# Nanobody design against flagellar secretion chaperone FliS

The target was the flagellar secretion chaperone FliS from Rhodospirillales.

Target sequence: MAMDATPLRSEELLSLPPSRLVVTLYDETIGALRASIQAIHRKDIEARCNAVNSASELLATLYLCLDHEQGGEVADNLGRLYSFLIPRLQRINVYNDVETAEDAIRLLLPLRDSWHELDRQIEAGSPVSPAA

Starting nanobody: QVKLQESGGGLVQPGGSLRLSCASSVPILSFLPMGWYRQAPGKQRELVAGIIYLGRIGYADSVKGRFTISRDDAKNTVFLQMNSLTTEDTAVYYCNAARLRSGGVAEYWGQGTQVTVSS

Here is the predicted structure of the unmutated complex.
């Protein structure tokens, strides 16, 4: 069972480019949302609540890491999305609302893919390029 | 814009200690990773220690047990406590951080602080 669905160790994460860390954050968020759905199906209240808390904390991390002052309209739009999703995730706990979790995943996957594509472009160009 | 300023370097004897500080002009909660790299003459820059999301901390194997990274969010400062220093720790130490912006990731480096360990 060698996959590692397990999160990378801190040292491994720190060796990644920052753009790859963002992809990892998205993957962990989506994974937590999927875990909440599975917990609902098996009626595991504790697992559901832990998964929702994890997803919320990860989204809050994405929100806090935005450069709102120089991030432009894209950063503002992402901030609005995260601000919308974070409180909405409580519907998963209150109503066992699988649809809310699935909708969140549906919104996050294209963004995750966009960050992944950016990460590949950065790796192909300038892995240690100046900040911009 | 974002500025990182290191301090606390200097000359120290083997076995001694130093504490490095990195002051940020913006809240350090806004950085996805933040930490310390070092570069000795003729060598590639290497990770020393870093803080990432959810309080996760990592260390290079060569410094585990001797160095401790910490943060003070109210002062926008990250620290590196370096104990049991050896001559192999002699390097310029750089503060590094990154955060998200439109169209990518912005990465920031300080100018570096020299640490010299010699008898």
């Amino acid at each position: 069972m060698a996959m590692d669905a397990t999160p990378l160790r801190s040292e491994e994460l720190l060796s990644l480019p920052p753009s790859r860390l963002v992809v990892t954050l998205y993957d962990e968020t989506i994974g937590a949302l999927r875990a909440s759905i599975q917990a609902i199906h098996r009626k595991d209240i504790e697992a559901r609540c832990n998964a929702v808390n994890s997803a919320s904390e990860l989204l809050a991390t994405l929100y806090l890491c935005l450069d709102h002052e120089q991030g432009g309209e894209v950063a503002d739009n992402l901030g609005r999305l995260y601000s919308f999703l974070i409180p909405r995730l409580q519907r998963i706990n209150v109503y066992n609302d699988v649809e809310t979790a699935e909708d969140a995943i549906r919104l996050l996957l294209p963004l995750r893919d966009s960050w992944h594509e950016l990460d590949r472009q950065i790796e192909a160009g300038s892995p240690v390029s100046p900040a911009a | 814009q974002v500025k990182l300023q290191e301090s606390g370097g200097g000359l120290v004897q083997p076995g001694g200690s130093l504490r490095l500080s990195c002051a940020s002009s913006v809240p350090i909660l806004s950085f996805l990773p933040m930490g310390w790299y070092r570069q000795a003459p003729g060598k590639q820059r290497e990770l020393v220690a870093g803080i990432i999301y959810l309080g996760r901390i990592g260390y290079a194997d060569s410094v585990k047990g001797r160095f401790t990274i910490s943060r003070d969010d109210a002062k926008n400062t990250v620290f590196l406590q370096m104990n049991s220093l050896t001559t192999e720790d002699t390097a310029v130490y750089y503060c590094n951080a990154a955060r998200l912006r439109s169209g990518g990731v912005a990465e920031y480096w300080g100018q570096g602080t020299q640490v010299t360990v010699s008898s």

All structures and binding effects here were computed, and only experiments could confirm them.

## CDR3 and the target surface around Gly71

Trial 1 made the binder change Ser102→Gly in CDR3 (numbering is sequential along each chain). The serine had rested against target Gly71. For this binder, the change was predicted to help binding, and the variant became the parent sequence. Gly102 only grazed the target, near Val74 and Trp115, but neighbouring Arg101 gained contact with target Gln70. Glycine may have let the loop settle more comfortably.

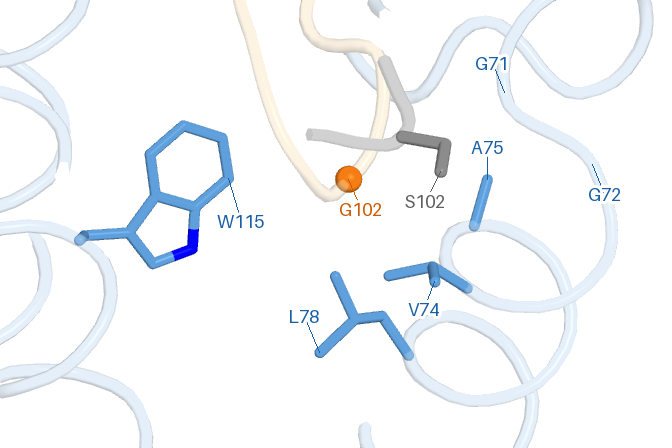
Ser102→Gly near target Gly71, Val74 and Trp115, with the old side chain gray, the new one orange and target residues blue. Throughout, dashed lines are the polar contacts of just the one model drawn; the text counts only contacts that most of the models share.

Trial 2 combined Ser30→Val/Gly50→Tyr/Arg101→Pro. Ser30 had lain lightly against target Leu64 and Cys65, Gly50 had skimmed Leu14, and Arg101 had formed a salt bridge with Asp67. Versus the parent sequence, the variant was predicted to bind far worse. Tyr50 met target Leu14, and Pro101 lost the salt bridge while gaining a backbone hydrogen bond to Gly71. Crowding by tyrosine or stiffening by proline could have been responsible.

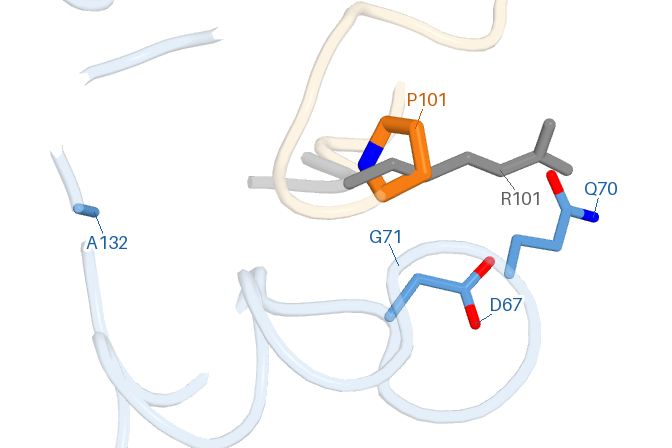
Arg101→Pro with target Asp67, Gln70 and Gly71.

Trial 3 introduced Arg56→Ser/Arg101→Ala, replacing arginines that had paired with target Glu28 and Asp67, respectively. The computed affinity, set against the parent sequence, came out about even, and the variant was not kept. Ser56 made little contact, while Ala101 still touched target Gln70. Both salt bridges appeared dispensable, perhaps because water competes well for exposed charges.

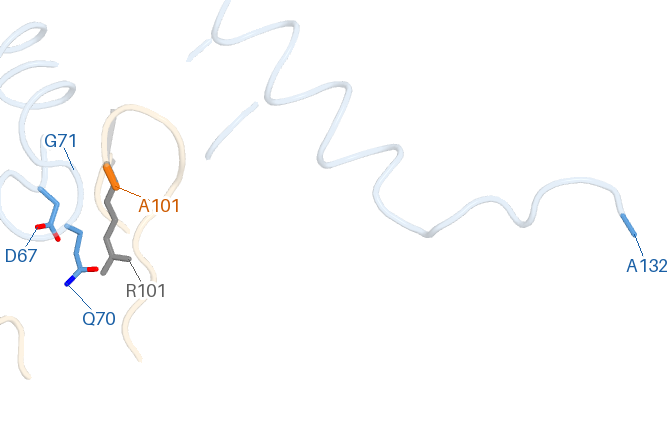
Arg101→Ala with target Asp67, Gln70 and Gly71.

Trial 4 tested Leu29→Gln/Gly104→Trp. Leu29 in CDR1 had brushed target Leu64 and Cys65, and Gly104 had brushed Trp115 and Leu118. The pair was predicted to hinder binding. Both new residues remained just as marginal, so the contacts did not explain the loss.

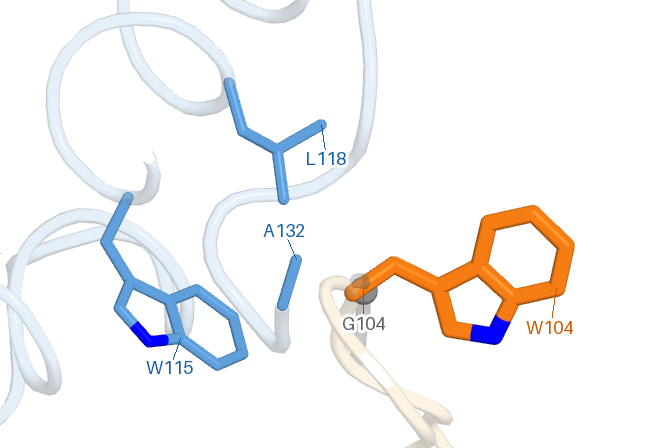
Gly104→Trp near target Trp115 and Leu118.

## From the Leu14 helix to the Asp67 loop

Trial 5 changed Gly58→Val in CDR2, where the glycine had lain close to target Ser10, Glu11 and Leu14. Versus the parent sequence, it bound worse in the prediction. Valine packed against Ser10 and Leu14, but binder Leu32 lost target Leu25, and binder Asp61 came near the like-charged Glu11. The added bulk probably nudged the nanobody into a less favorable position.

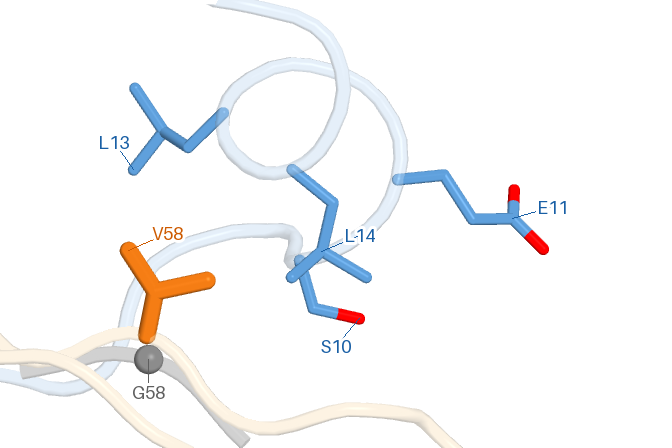
Gly58→Val with target Ser10, Glu11, Leu13 and Leu14.

Trial 6 made Tyr108→Phe, at a CDR3 residue that had only just reached target Asp67. The variant's modelled affinity was roughly level with that of the parent sequence, which was retained. Phenylalanine had no persistent target contact, suggesting that the hydroxyl contributed little at this stage.

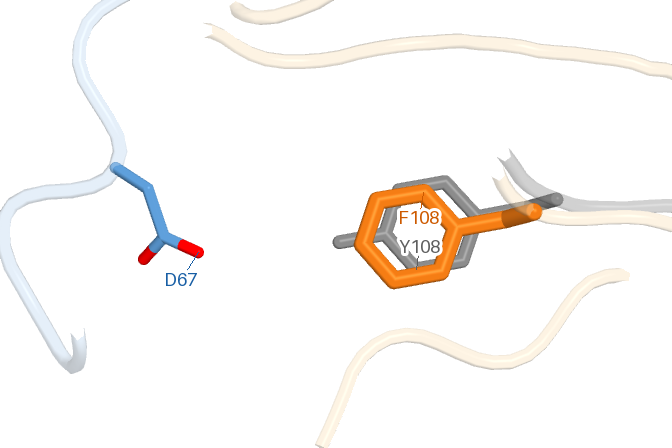
Tyr108→Phe near target Asp67.

Trial 7 paired Pro33→Trp/Gly102→Lys. Pro33 had sat against target Pro18 and Leu21, while Gly102 had made only glancing contacts. For this binder, the changes were expected to hinder binding. Trp33 met target Leu14 instead and Lys102 touched Gly71, while binder Leu32 lost Leu21 and Leu25, and binder Ile52 lost Leu14. Either larger side chain may have disturbed this hydrophobic packing.

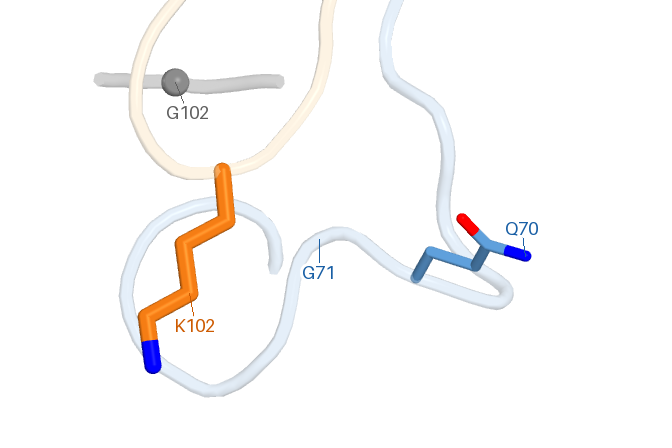
Gly102→Lys with target Gln70 and Gly71, the old binder overlaid on the new pose.

## CDR3 and the hydrophobic surface around Trp115

Trial 8 changed Leu100→Asn. The leucine had contacted target Val22, Cys65 and Leu66, with backbone hydrogen bonds to Cys65 and Asp67. The variant was predicted to bind about as well as the parent sequence and was not adopted. Asparagine kept those bonds and touched Leu66 and Trp115. The backbone pairing, which a similarly sized side chain could preserve, may have mattered more than hydrophobicity.

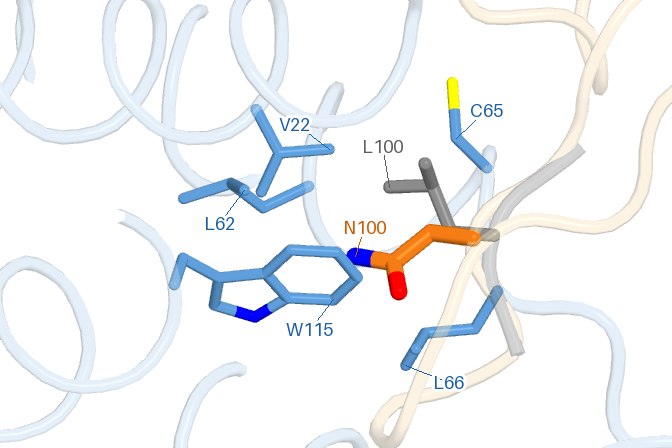
Leu100→Asn with target Val22, Cys65, Leu66 and Trp115.

Trial 9 combined Ser30→Val/Gly103→Phe. Ser30 had been marginal to target Leu64 and Cys65, as had Gly103 to Val74 and Leu118. The computed affinity came out ahead, making this the new parent sequence. Val30 stayed peripheral, whereas Phe103 packed against target Val74, Leu78, Leu111, Ser114 and Trp115. Covering this largely nonpolar helical surface with an aromatic ring was the likeliest source of the gain, although neither change was tested alone.

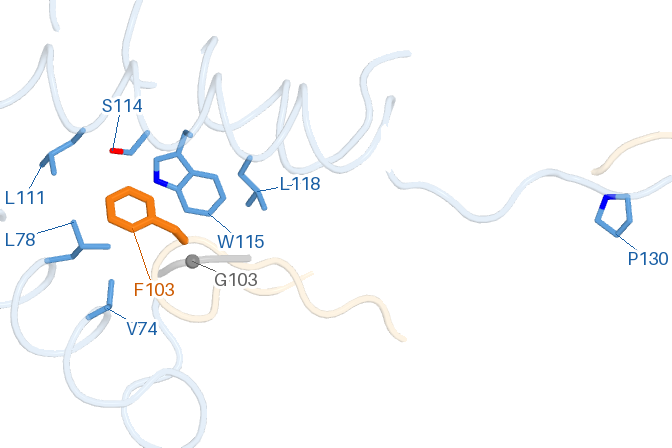
Gly103→Phe with target Val74, Leu78, Leu111, Ser114 and Trp115.

## CDR2 and CDR3 across the central helices

Trial 10 introduced Ile52→Val/Tyr53→Leu/Leu100→Lys. Ile52 had contacted target Ser10, Leu13, Leu14 and Leu21. Tyr53 had lain against several target leucines and hydrogen-bonded to Glu28, and Leu100 had met Val22, Cys65 and Trp115. Together the changes were predicted to hinder binding severely. No reliable bound arrangement emerged, so the new contacts were unknown. Shrinking two CDR2 residues, losing the tyrosine hydroxyl or placing a charge on a nonpolar surface could each have contributed.

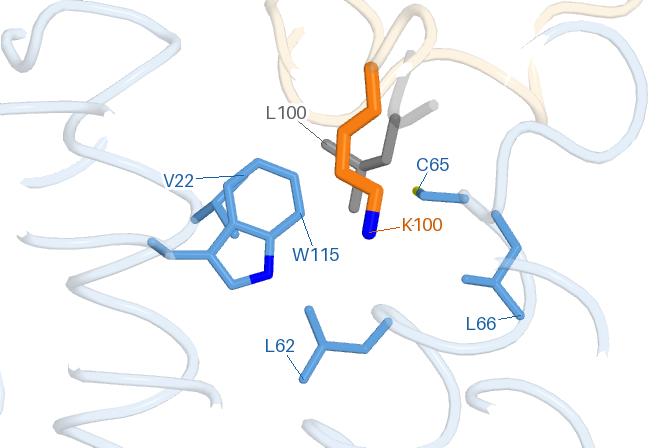
Leu100→Lys with target Val22, Cys65, Leu66 and Trp115.

Trial 11 tested Arg56→Ser/Gly104→Pro. Arg56 had touched target Leu13 and paired with Glu28, while Gly104 had skirted Trp115 and Leu118. Versus the parent sequence, predicted binding was much worse. Neither replacement made much contact, and binder Leu29, Pro33 and Ile52 lost target Leu64, Pro18 and Leu21, respectively. Since Ser56 had been tolerated in trial 3, proline was the stronger suspect, perhaps restricting a loop that needed glycine's flexibility.

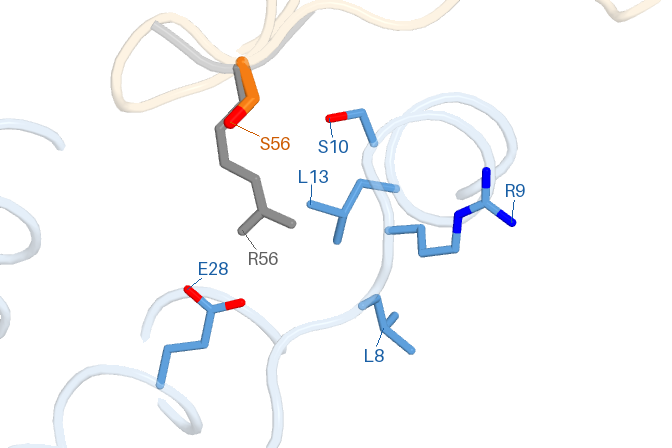
Arg56→Ser with target Ser10, Leu13 and Glu28.

Trial 12 made Met34→Ile/Ile52→Leu/Leu100→Ile. Met34 had no lasting target contact, Ile52 had covered the patch around Leu13, Leu14 and Leu21, and Leu100 had met Val22, Cys65 and Trp115. The variant came out ahead in modelled affinity and became the parent sequence. Ile34 stayed off the target, Leu52 kept the same partners, and Ile100 added Leu66 while preserving the backbone bonds. These conservative swaps may have refined the fit, but their contributions could not be separated.

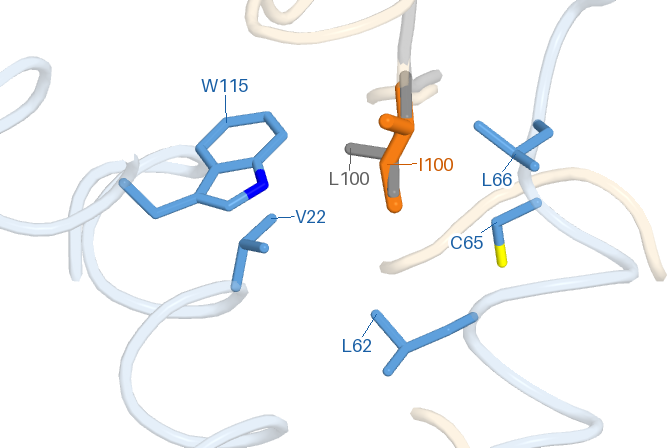
Leu100→Ile with target Val22, Cys65, Leu66 and Trp115.

Trial 13 introduced Arg56→Ser/Arg101→Ser. Arg56 had retained its salt bridge to target Glu28, and Arg101 had leaned on Gln70. The pair was predicted to help binding and was carried into the parent sequence. Ser56 hydrogen-bonded to target Ser10, Ser101 kept Gln70, and binder Arg99 gained packing on Cys65 and a hydrogen bond to the Leu64 backbone. Shorter side chains may have allowed these contacts in this background, though neither serine could be credited alone.

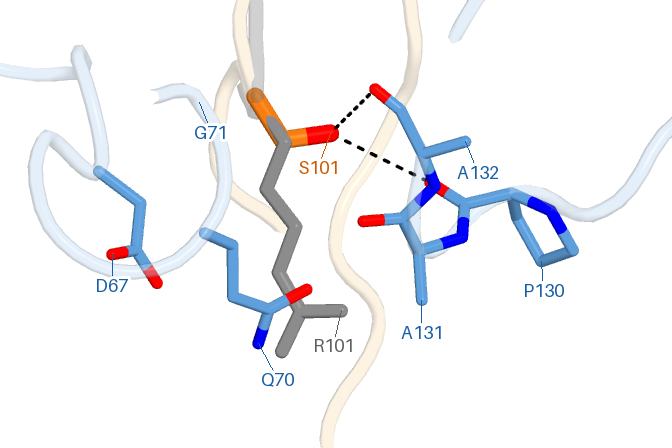
Arg101→Ser with target Asp67, Gln70 and Gly71.

## The edges of the interface

Trial 14 combined Leu29→Ile/Leu32→Gly/Ser101→Thr. The old residues had packed against target Leu64, Cys65 and Gln70, respectively. The variant was expected to bind far worse than the parent sequence. Ile29 and Gly32 scarcely reached their partners, and binder Arg99 lost its recently gained contacts, although Thr101 added a backbone hydrogen bond to target Gly71. Weakened CDR1 packing, particularly from removing the Leu32 side chain, was a plausible cause.

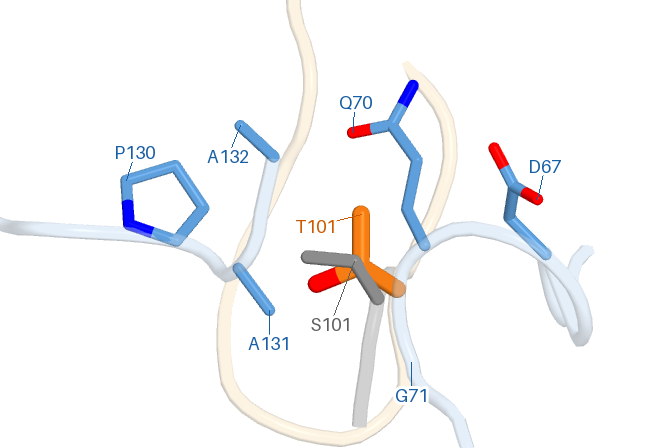
Ser101→Thr with target Asp67, Gln70 and Gly71.

Trial 15 paired Gly102→Asp/Tyr108→Gln. Gly102 had hovered near target Gly71, Val74 and Ala75, and Tyr108 had by then formed a hydrogen bond to Asp67. The computed affinity fell behind that of the parent sequence. Asp102 packed on target Gly71, Gly72 and Val74 and bonded to the Ala75 backbone, but Gln108 lost Asp67 and binder Phe103 lost Leu111. Aspartate may have shifted the loop, or the missing tyrosine bond may have mattered.

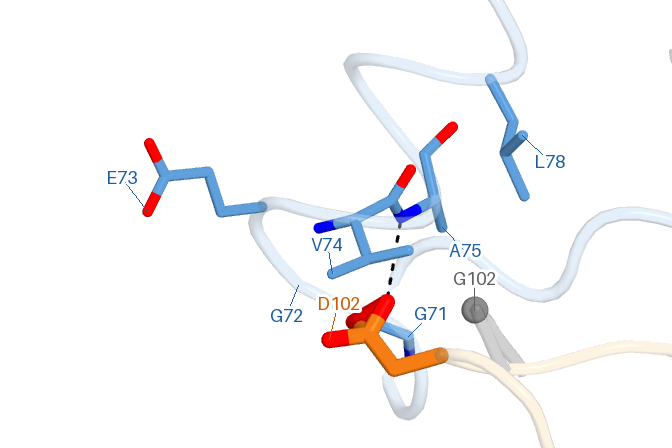
Gly102→Asp with target Gly71, Gly72, Val74 and Ala75.

Trial 16 tested Ile57→Leu/Gly58→Leu. Both old residues had grazed target Ser10, and Gly58 also Glu11 and Leu14. For this binder, the changes were predicted to hinder binding. Leu57 remained peripheral, while Leu58 packed on target Ser10, Leu13 and Leu14. Binder Ser56 lost its bond to Ser10, binder Lys64 lost its salt bridge to Glu11, and binder Asp61 again approached that glutamate. As in trial 5, bulk at position 58 seemed to displace more useful interactions.

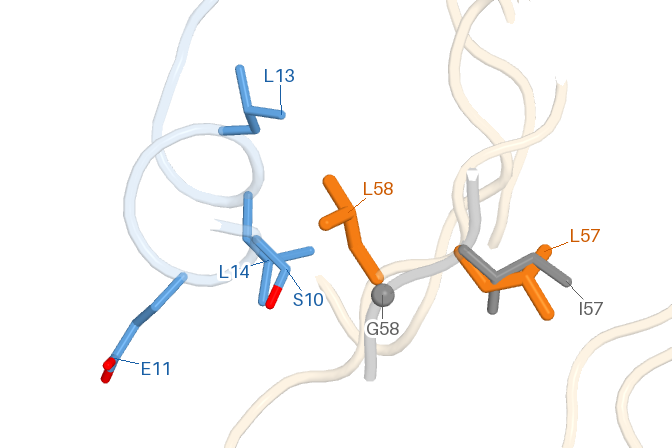
Ile57→Leu/Gly58→Leu with target Ser10, Glu11, Leu13 and Leu14.

## The resulting interface

The best design came from trial 13 and carried Ser30→Val/Met34→Ile/Ile52→Leu/Arg56→Ser/Leu100→Ile/Arg101→Ser/Ser102→Gly/Gly103→Phe. It was predicted to bind far better than the starting nanobody, with a confidently modelled interface.

Final sequence: QVKLQESGGGLVQPGGSLRLSCASSVPILVFLPIGWYRQAPGKQRELVAGILYLGSIGYADSVKGRFTISRDDAKNTVFLQMNSLTTEDTAVYYCNAARISGFGVAEYWGQGTQVTVSS

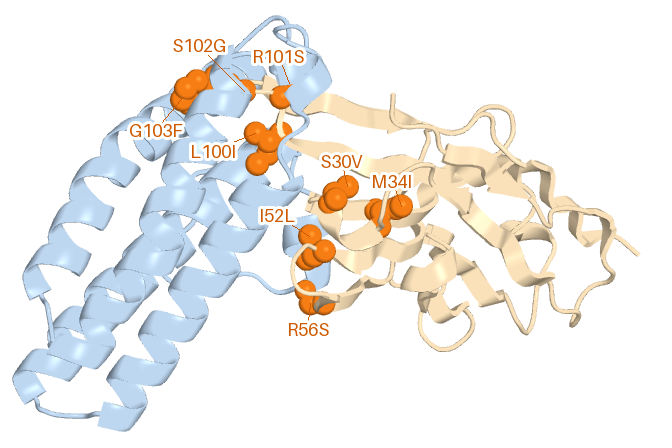
The final complex, with the target pale blue, the binder pale orange and side chains that differ from the start as orange spheres.

The predictions favored hydrophobic coverage of the FliS helices. In CDR3, this meant an aromatic residue at 103 against target Val74, Leu111 and Trp115, and a medium-sized, uncharged residue at 100 whose backbone paired with Cys65 and Asp67. In CDR2, Leu52 covered target Leu13, Leu14 and Leu21, while Tyr53 packed on Leu25 and hydrogen-bonded to Glu28. Binder Leu29 and Leu32 supplied nonpolar contacts to target Leu64 and Cys65, and Pro33 to Leu21.

Around this core, the predictions favored serines at binder positions 56 and 101, with binder Arg99 bonded to the target backbone and binder Lys64 paired with target Glu11. They favored glycine at 58, 102 and 104, though the evidence for 104 came only from combined changes. They argued against bulk at 58 and, less directly, against proline at 101 or 104 and the removal of hydrophobic contacts in CDR1 or CDR2. A new contact was a poor bargain when it displaced established ones.